Student: The target is the archaeal regulatory protein ArsR: MENASLDKIVRILTDNYAIKILAATNKEEKSAIQLSQELEVPIAACYRRLHMLEKAGLIDAYEKITPKGKKMRYYMSKIKRAHIKIEDNTLIVELLFSNGNKKKYNGKIVAG

The starting nanobody, numbered sequentially along its chain, is: EVQLVESGGGLVQAGGSLRLSCVASGITLKDQALAWYRQPPGNERDWVATIYKDDTDYADSVKGRFTVSRDNAKNTLYLQMNSLEPEDTATYYCWDYFAGIWGQGTLVTVSS

Predicted complex (target, then binder):
């Protein structure tokens, strides 16, 4: 169970687009369109990553009314800091959330 | 009430083809970001394909075999599935990224 969760979180944190999205939404909320334009990430790939991040609890989504009166979905990273470490054939991932909560994932690395 | 309803699933032999439909009511699909997901028996829901306007993205396992498309006049999302394999057996769901809603699913069974 922890290894399954570890594999998922490592896959997310090593996905190039997911990391860019988390970094870009760390201090400022952004829409998928803004992210696609600013990060030069295809918009379809952005939506898939945003959904993946939301399901994993790493990003928040909410609706806001734009200055033009339209509803728009915005995203804000919940991650303040992430560390990935390998110690004595153990893979460790430590997350610090913006609300101060911490999560730690670990598992033994098996060759092959 | 906003609803997504999938159809077109069924039993098909390996190498065959199916086209899935997802009809929306209560929302207009034209400007939505949409996706197909699938849930193999006993497994988590996996991403298959995403479409936003003319931009598409596919899971590696389905590239070249599956095509996502949309007919705005019919308010319908499609998934054309060719060269089906037994590992494609799953319940297929449509997803609207903006509305945050799932359809009820349609079962696809691919026999060897």
């Amino acid at each position: 169970m922890e290894n399954a969760s570890l594999d998922k979180i490592v896959r997310i944190l090593t996905d190039n687009y997911a990391i860019k999205i988390l970094a870009a939404t760390n201090k400022e909320e952004k829409s998928a369109i803004q992210l696609s334009q600013e990060l030069e990430v295809p918009i379809a790939a952005c939506y898939r990553r945003l959904h993946m991040l939301e399901k994993a609890g790493l990003i928040d989504a909410y609706e806001k009314i734009t200055p033009k009166g339209k509803k728009m979905r915005y995203y804000m990273s919940k991650i303040k800091r992430a560390h990935i470490k390998i110690e004595d054939n153990t893979l460790i991932v430590e997350l610090l959330f913006s609300n101060g909560n911490k999560k730690k994932y670990n598992g033994k690395i098996v060759a092959g | 009430e906003v609803q997504l309803v999938e159809s077109g699933g069924g039993l098909v032999q390996a190498g065959g083809s199916l086209r899935l439909s997802c009809v929306a009511s209560g929302i207009t699909l034209k400007d939505q970001a949409l996706a197909w997901y699938r849930q193999p028996p006993g497994n988590e829901r996996d991403w298959v394909a995403t479409i936003y306007k003319d931009d598409t993205d596919y899971a590696d396992s389905v590239k070249g075999r599956f095509t996502v498309s949309r007919d705005n006049a019919k308010n319908t999302l499609y998934l054309q599935m060719n060269s089906l394999e037994p590992e494609d057996t799953a319940t297929y769901y449509c997803w609207d990224y903006f509305a945050g809603i799932w359809g009820q699913g349609t079962l696809v069974t691919v026999s060897s």

All structures and binding outcomes here come from computed models of the complex, not from measurements.

Can you tell me whether T50Y in the binder improves or worsens binding?

Tutor: It is predicted to worsen it. T50, in CDR2, rests against the target's A44. With tyrosine there, no reliable binding arrangement emerges, perhaps because the ring is too bulky.

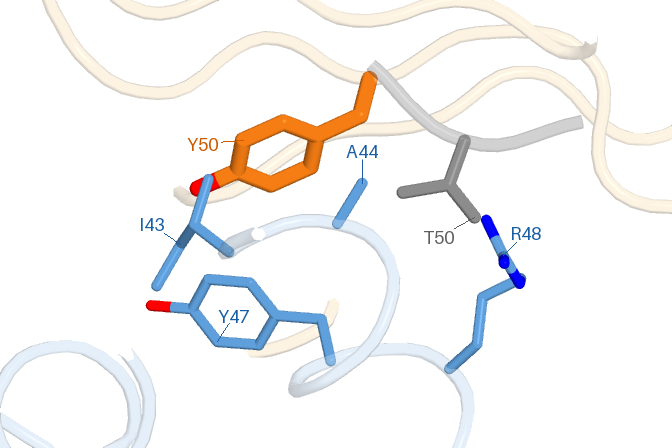
T50Y near target I43, A44, Y47 and R48, with the old side chain gray, the new one orange and target residues blue. Dashes in these pictures mark polar contacts in a single prediction; the text goes by what most predictions agree on, which may be fewer bonds.

Student: Would you keep the D55R/A99T variant or drop it?

Tutor: Drop it; predicted binding suffers. D55, in CDR2, hydrogen-bonds to the backbone of target I43 and A44, while A99, in CDR3, has no steady contact. The variant's placement is uncertain. Arginine probably cannot replace aspartate as an acceptor for backbone NH groups, though the two mutations aren't separated.

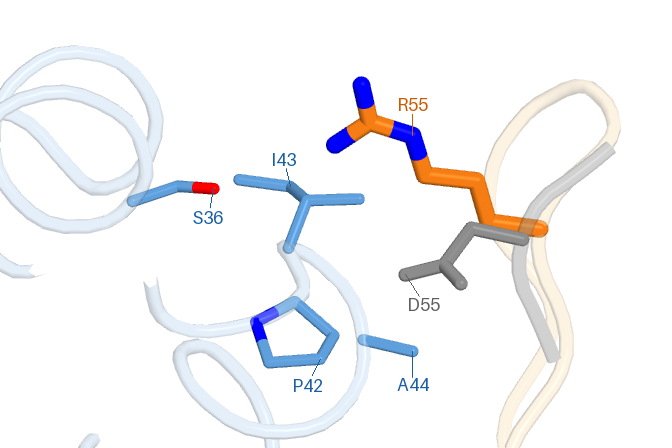
D55R near target S36, P42, I43 and A44.

Student: Is A33L/G100N predicted to strengthen or weaken binding?

Tutor: To weaken it. A33, in CDR1, lies against target Y47, and G100, in CDR3, makes no lasting contact. The model cannot dock this variant convincingly. Leucine may crowd Y47, or losing glycine may strain the loop.

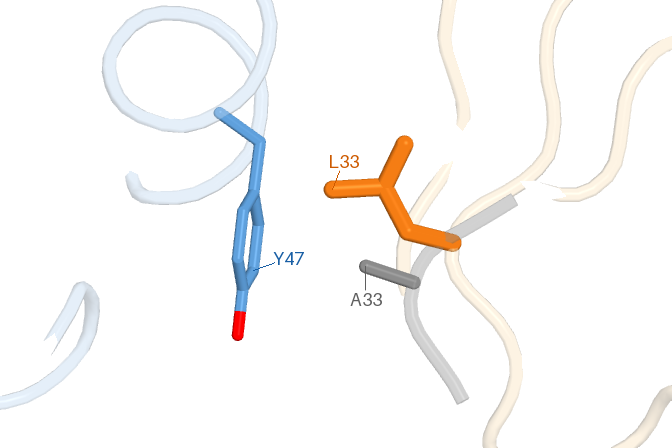
A33L beside target Y47.

Student: True or false: F98Q strengthens binding.

Tutor: True, predicted binding improves greatly. In CDR3, F98 leans on target M72, whereas Q98 lies against target Y47 and hydrogen-bonds to it. The polar amide apparently suits this spot better than a hydrophobic ring. Although the binder's D57 loses its contact with target A44, this becomes the baseline.

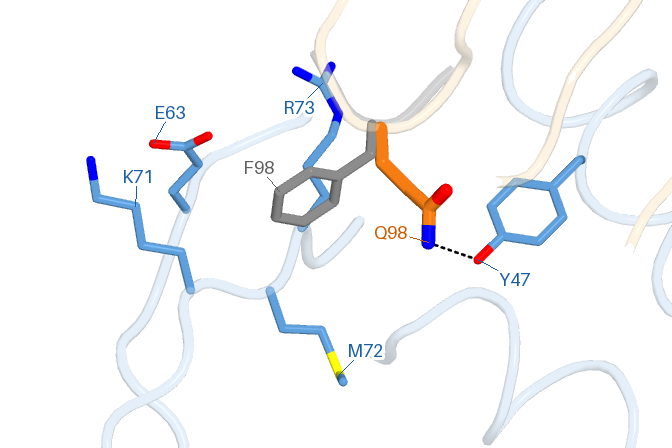
F98Q among target Y47, E63, K71, M72 and R73.

Student: Does Y97S make this a better binder?

Tutor: No, a much worse one in the prediction. Y97, in CDR3, spans Y47, R48 and H51 on a target helix. Serine is probably too small to cover that surface, and the variant finds no dependable position.

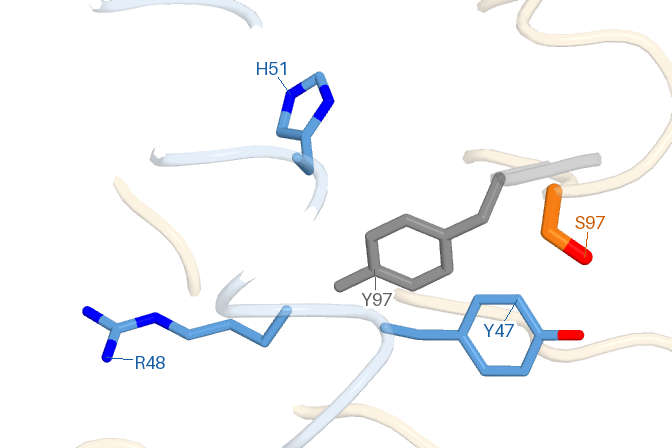
Y97S, overlaid on the baseline pose, with target Y47, R48 and H51.

Student: Can you tell me whether T50V/Q98E improves or worsens binding?

Tutor: It sharply worsens predicted binding, and the docking is unresolved. Valine removes the hydroxyl beside target A44. Glutamate puts a charge where a neutral amide bonds with target Y47, and it cannot donate a hydrogen bond. Either could be responsible.

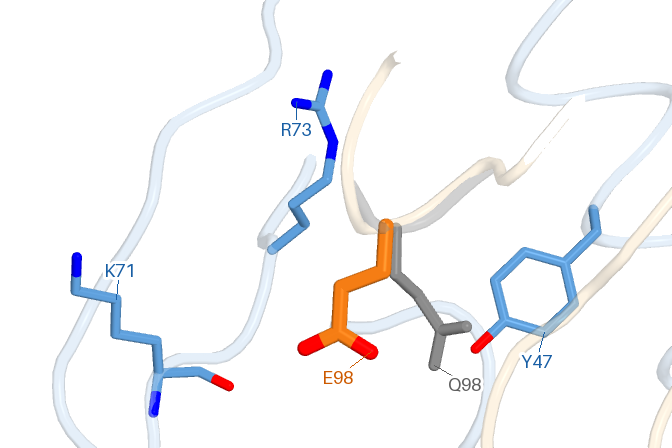
Q98E, overlaid on the baseline pose, with target Y47, K71 and R73.

Student: Would you keep D55S/D57E or drop it?

Tutor: Keep it; predicted binding improves. S55 retains the hydrogen bond to the target's A44 backbone but gives up the contacts with I43. Also in CDR2, D57 forms a salt bridge with target R49 alone, while the longer E57 reaches both R48 and R49 and touches A45. That reach plausibly helps, though neither mutation is isolated. Both join F98Q in the baseline.

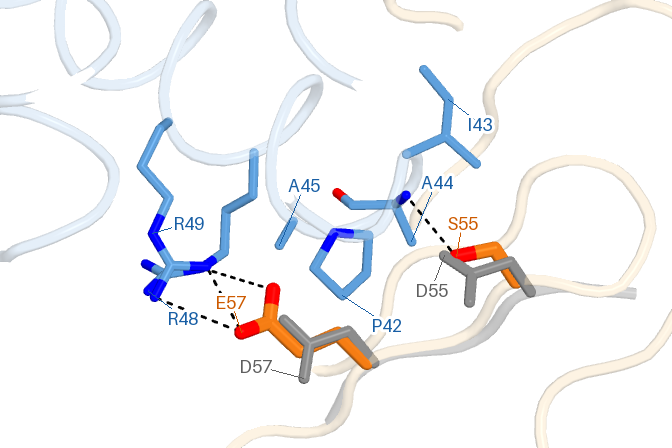
D55S/D57E with target I43, A44, A45, R48 and R49.

Student: Is S55T/Y97F predicted to strengthen or weaken binding?

Tutor: To weaken it substantially. T55 touches target I43 but lacks serine's hydrogen bond to A44. F97 covers the same three target residues as tyrosine, so the contacts point toward the lost bond, yet tyrosine's hydroxyl may matter too.

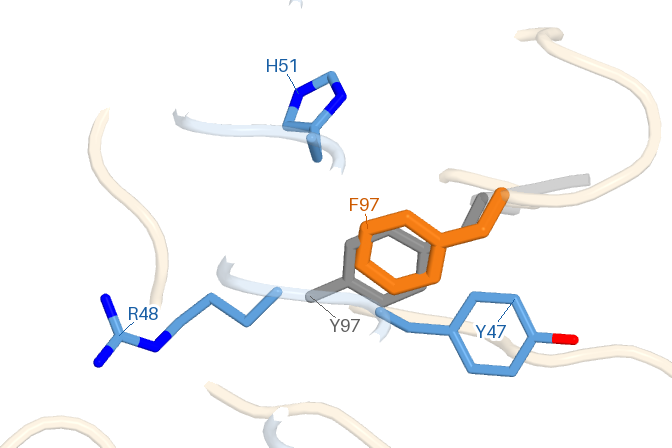
Y97F against target Y47, R48 and H51.

Student: True or false: T50P/Y97M strengthens binding.

Tutor: False; modelled binding gets far weaker, with no trustworthy complex. Proline may distort the binder strand facing target A44, and flexible methionine lacks the flat ring that lies across target Y47, R48 and H51.

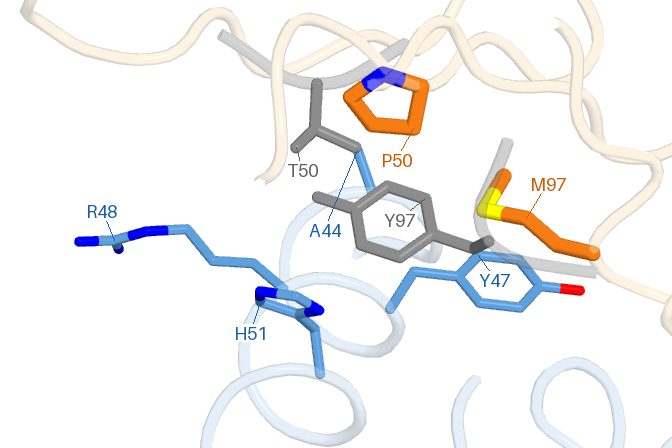
T50P/Y97M near target A44, Y47, R48 and H51.

Student: Does S55G/T56I make this a better binder?

Tutor: No, it is predicted to be far worse. Glycine removes the hydroxyl available to bond with the target's A44 backbone, and isoleucine replaces a CDR2 threonine that only grazes A44. I suspect the former more, but the docking is too uncertain to tell.

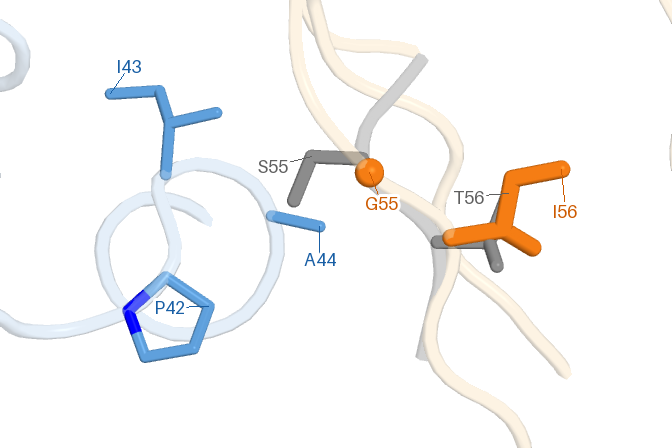
S55G/T56I, overlaid on the baseline pose, with target P42, I43 and A44.

Student: Can you tell me whether T56Y/W95L improves or worsens binding?

Tutor: Neither; it looks neutral in the prediction, so the baseline stays. Y56 skims target A44 just as threonine does. In CDR3, W95 sits against target H51, which the smaller L95 hardly reaches. Both positions seem tolerant, unless the effects cancel.

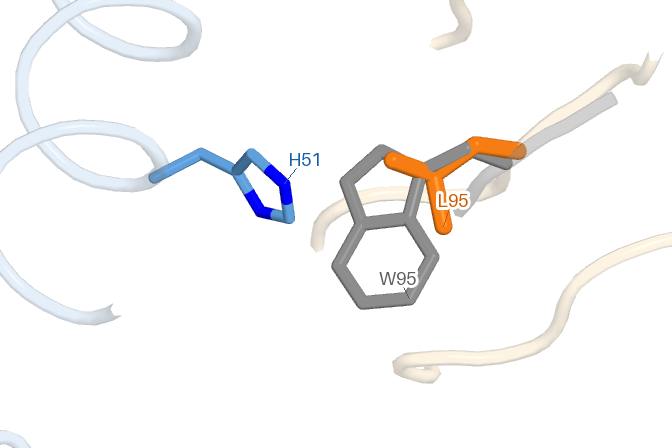
W95L beside target H51.

Student: Would you keep S55P/Y97W or drop it?

Tutor: Drop it; predicted binding suffers badly, and no clear pose emerges. Proline has no hydroxyl for the target's A44 backbone and constrains the loop. Tryptophan is still aromatic but may be too broad for tyrosine's place against target Y47, R48 and H51.

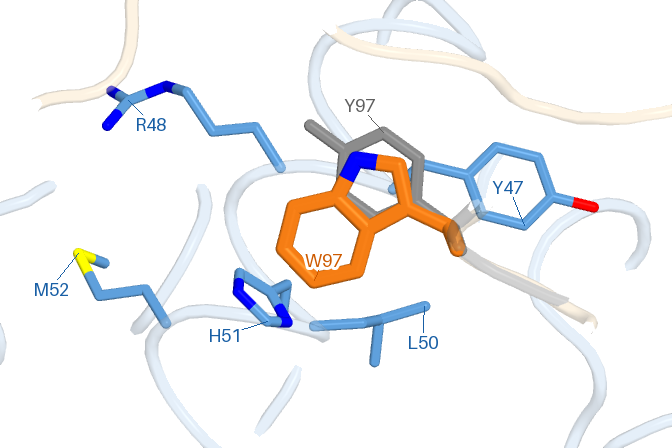
Y97W, overlaid on the baseline pose, with target Y47, R48, L50, H51 and M52.

Student: Is Y52L/T56W predicted to strengthen or weaken binding?

Tutor: To weaken it. Y52, in CDR2, nestles against target I43 and Y47, and L52 meets both as well. W56 still only brushes target A44. The contacts don't explain the decline, though leucine may fit less snugly than a ring.

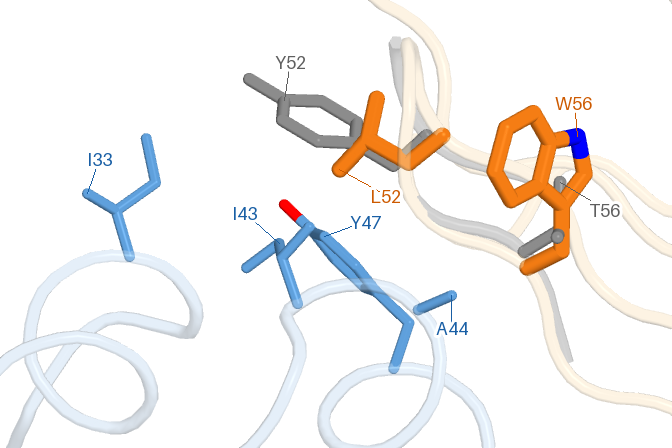
Y52L/T56W with target I33, I43, A44 and Y47.

Student: True or false: T50V/Y52S strengthens binding.

Tutor: False; computed binding gets much weaker. V50 still touches target A44, but S52 contacts A44 in place of I43 and Y47. The binder also loses the S55 and Q98 hydrogen bonds and E57's contact with target A45. The ring may brace the wider interface, although T50V could share the blame.

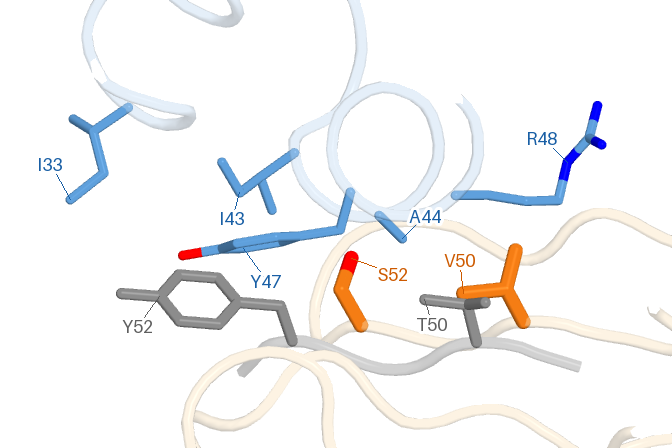
T50V/Y52S with target I33, I43, A44, Y47 and R48.

Student: Does A99V/G100R make this a better binder?

Tutor: Yes, the prediction says it does. V99, like alanine, has no steady contact. Where glycine offers nothing, R100 forms a salt bridge with target E54 and lies along target R73, despite their like charges. Q98 trades its hydrogen bond to Y47 for a backbone one with R73. The new contacts suggest arginine matters more, but the pair enters the baseline together.

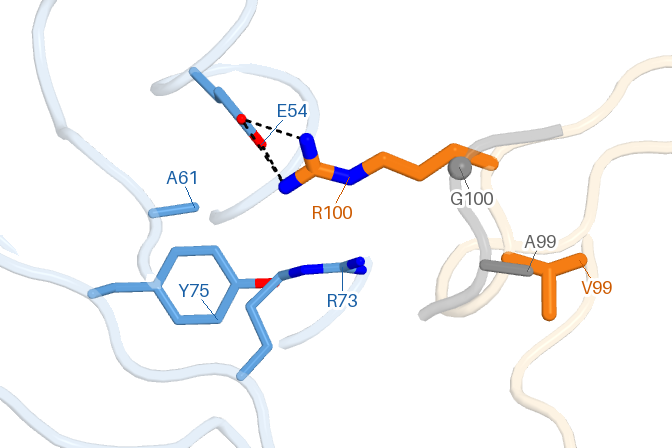
A99V/G100R with target E54, A61, R73 and Y75.

Student: Can you tell me whether Y97Q improves or worsens binding?

Tutor: It worsens predicted binding severely, leaving no credible docking. Glutamine is longer than serine, but it too lacks the aromatic face that probably holds this position against target Y47, R48 and H51.

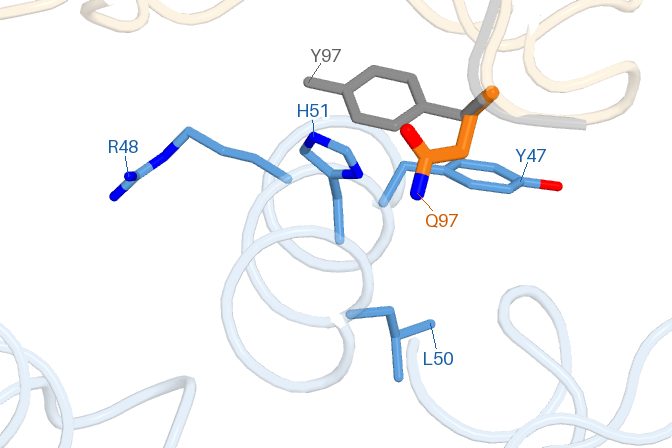
Y97Q, overlaid on the baseline pose, with target Y47, R48, L50 and H51.

Student: Which design is best overall?

Tutor: The one carrying D55S/D57E/F98Q/A99V/G100R, predicted to bind far better than the start, with a confidently modelled interface: EVQLVESGGGLVQAGGSLRLSCVASGITLKDQALAWYRQPPGNERDWVATIYKDSTEYADSVKGRFTVSRDNAKNTLYLQMNSLEPEDTATYYCWDYQVRIWGQGTLVTVSS

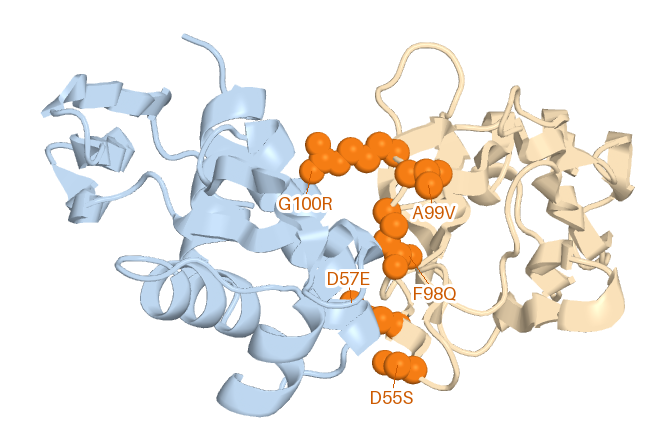
The final complex, with the target pale blue, the binder pale orange and side chains that differ from the start as orange spheres.

Student: What does this target want from a binder?

Tutor: The predictions favor close packing along the target helix from I43 to H51, flanked by complementary charges. On the binder, that means tyrosine at 97 across target Y47, R48 and H51, and tyrosine at 52 against I43 and Y47. It means compact residues at 33 and 50, a small hydrogen-bonding one at 55 for the A44 backbone, and glutamine over phenylalanine at 98.

For charge, they favor binder E57 facing target R48 and R49, and binder R100 facing target E54, though each arrives with another mutation. In the framework, binder E44 pairs with target K8, and binder W47 rests on target R48; neither is varied. Binder positions 56 and 95 look more forgiving.

The predictions argue against bulk at 50, shrinking 52, or putting arginine, glycine, proline or threonine at 55, with the evidence for 52 and 55 coming from paired mutations. Above all, they disfavor replacing Y97: every variant that does so, alone or in a pair, is predicted to bind far worse.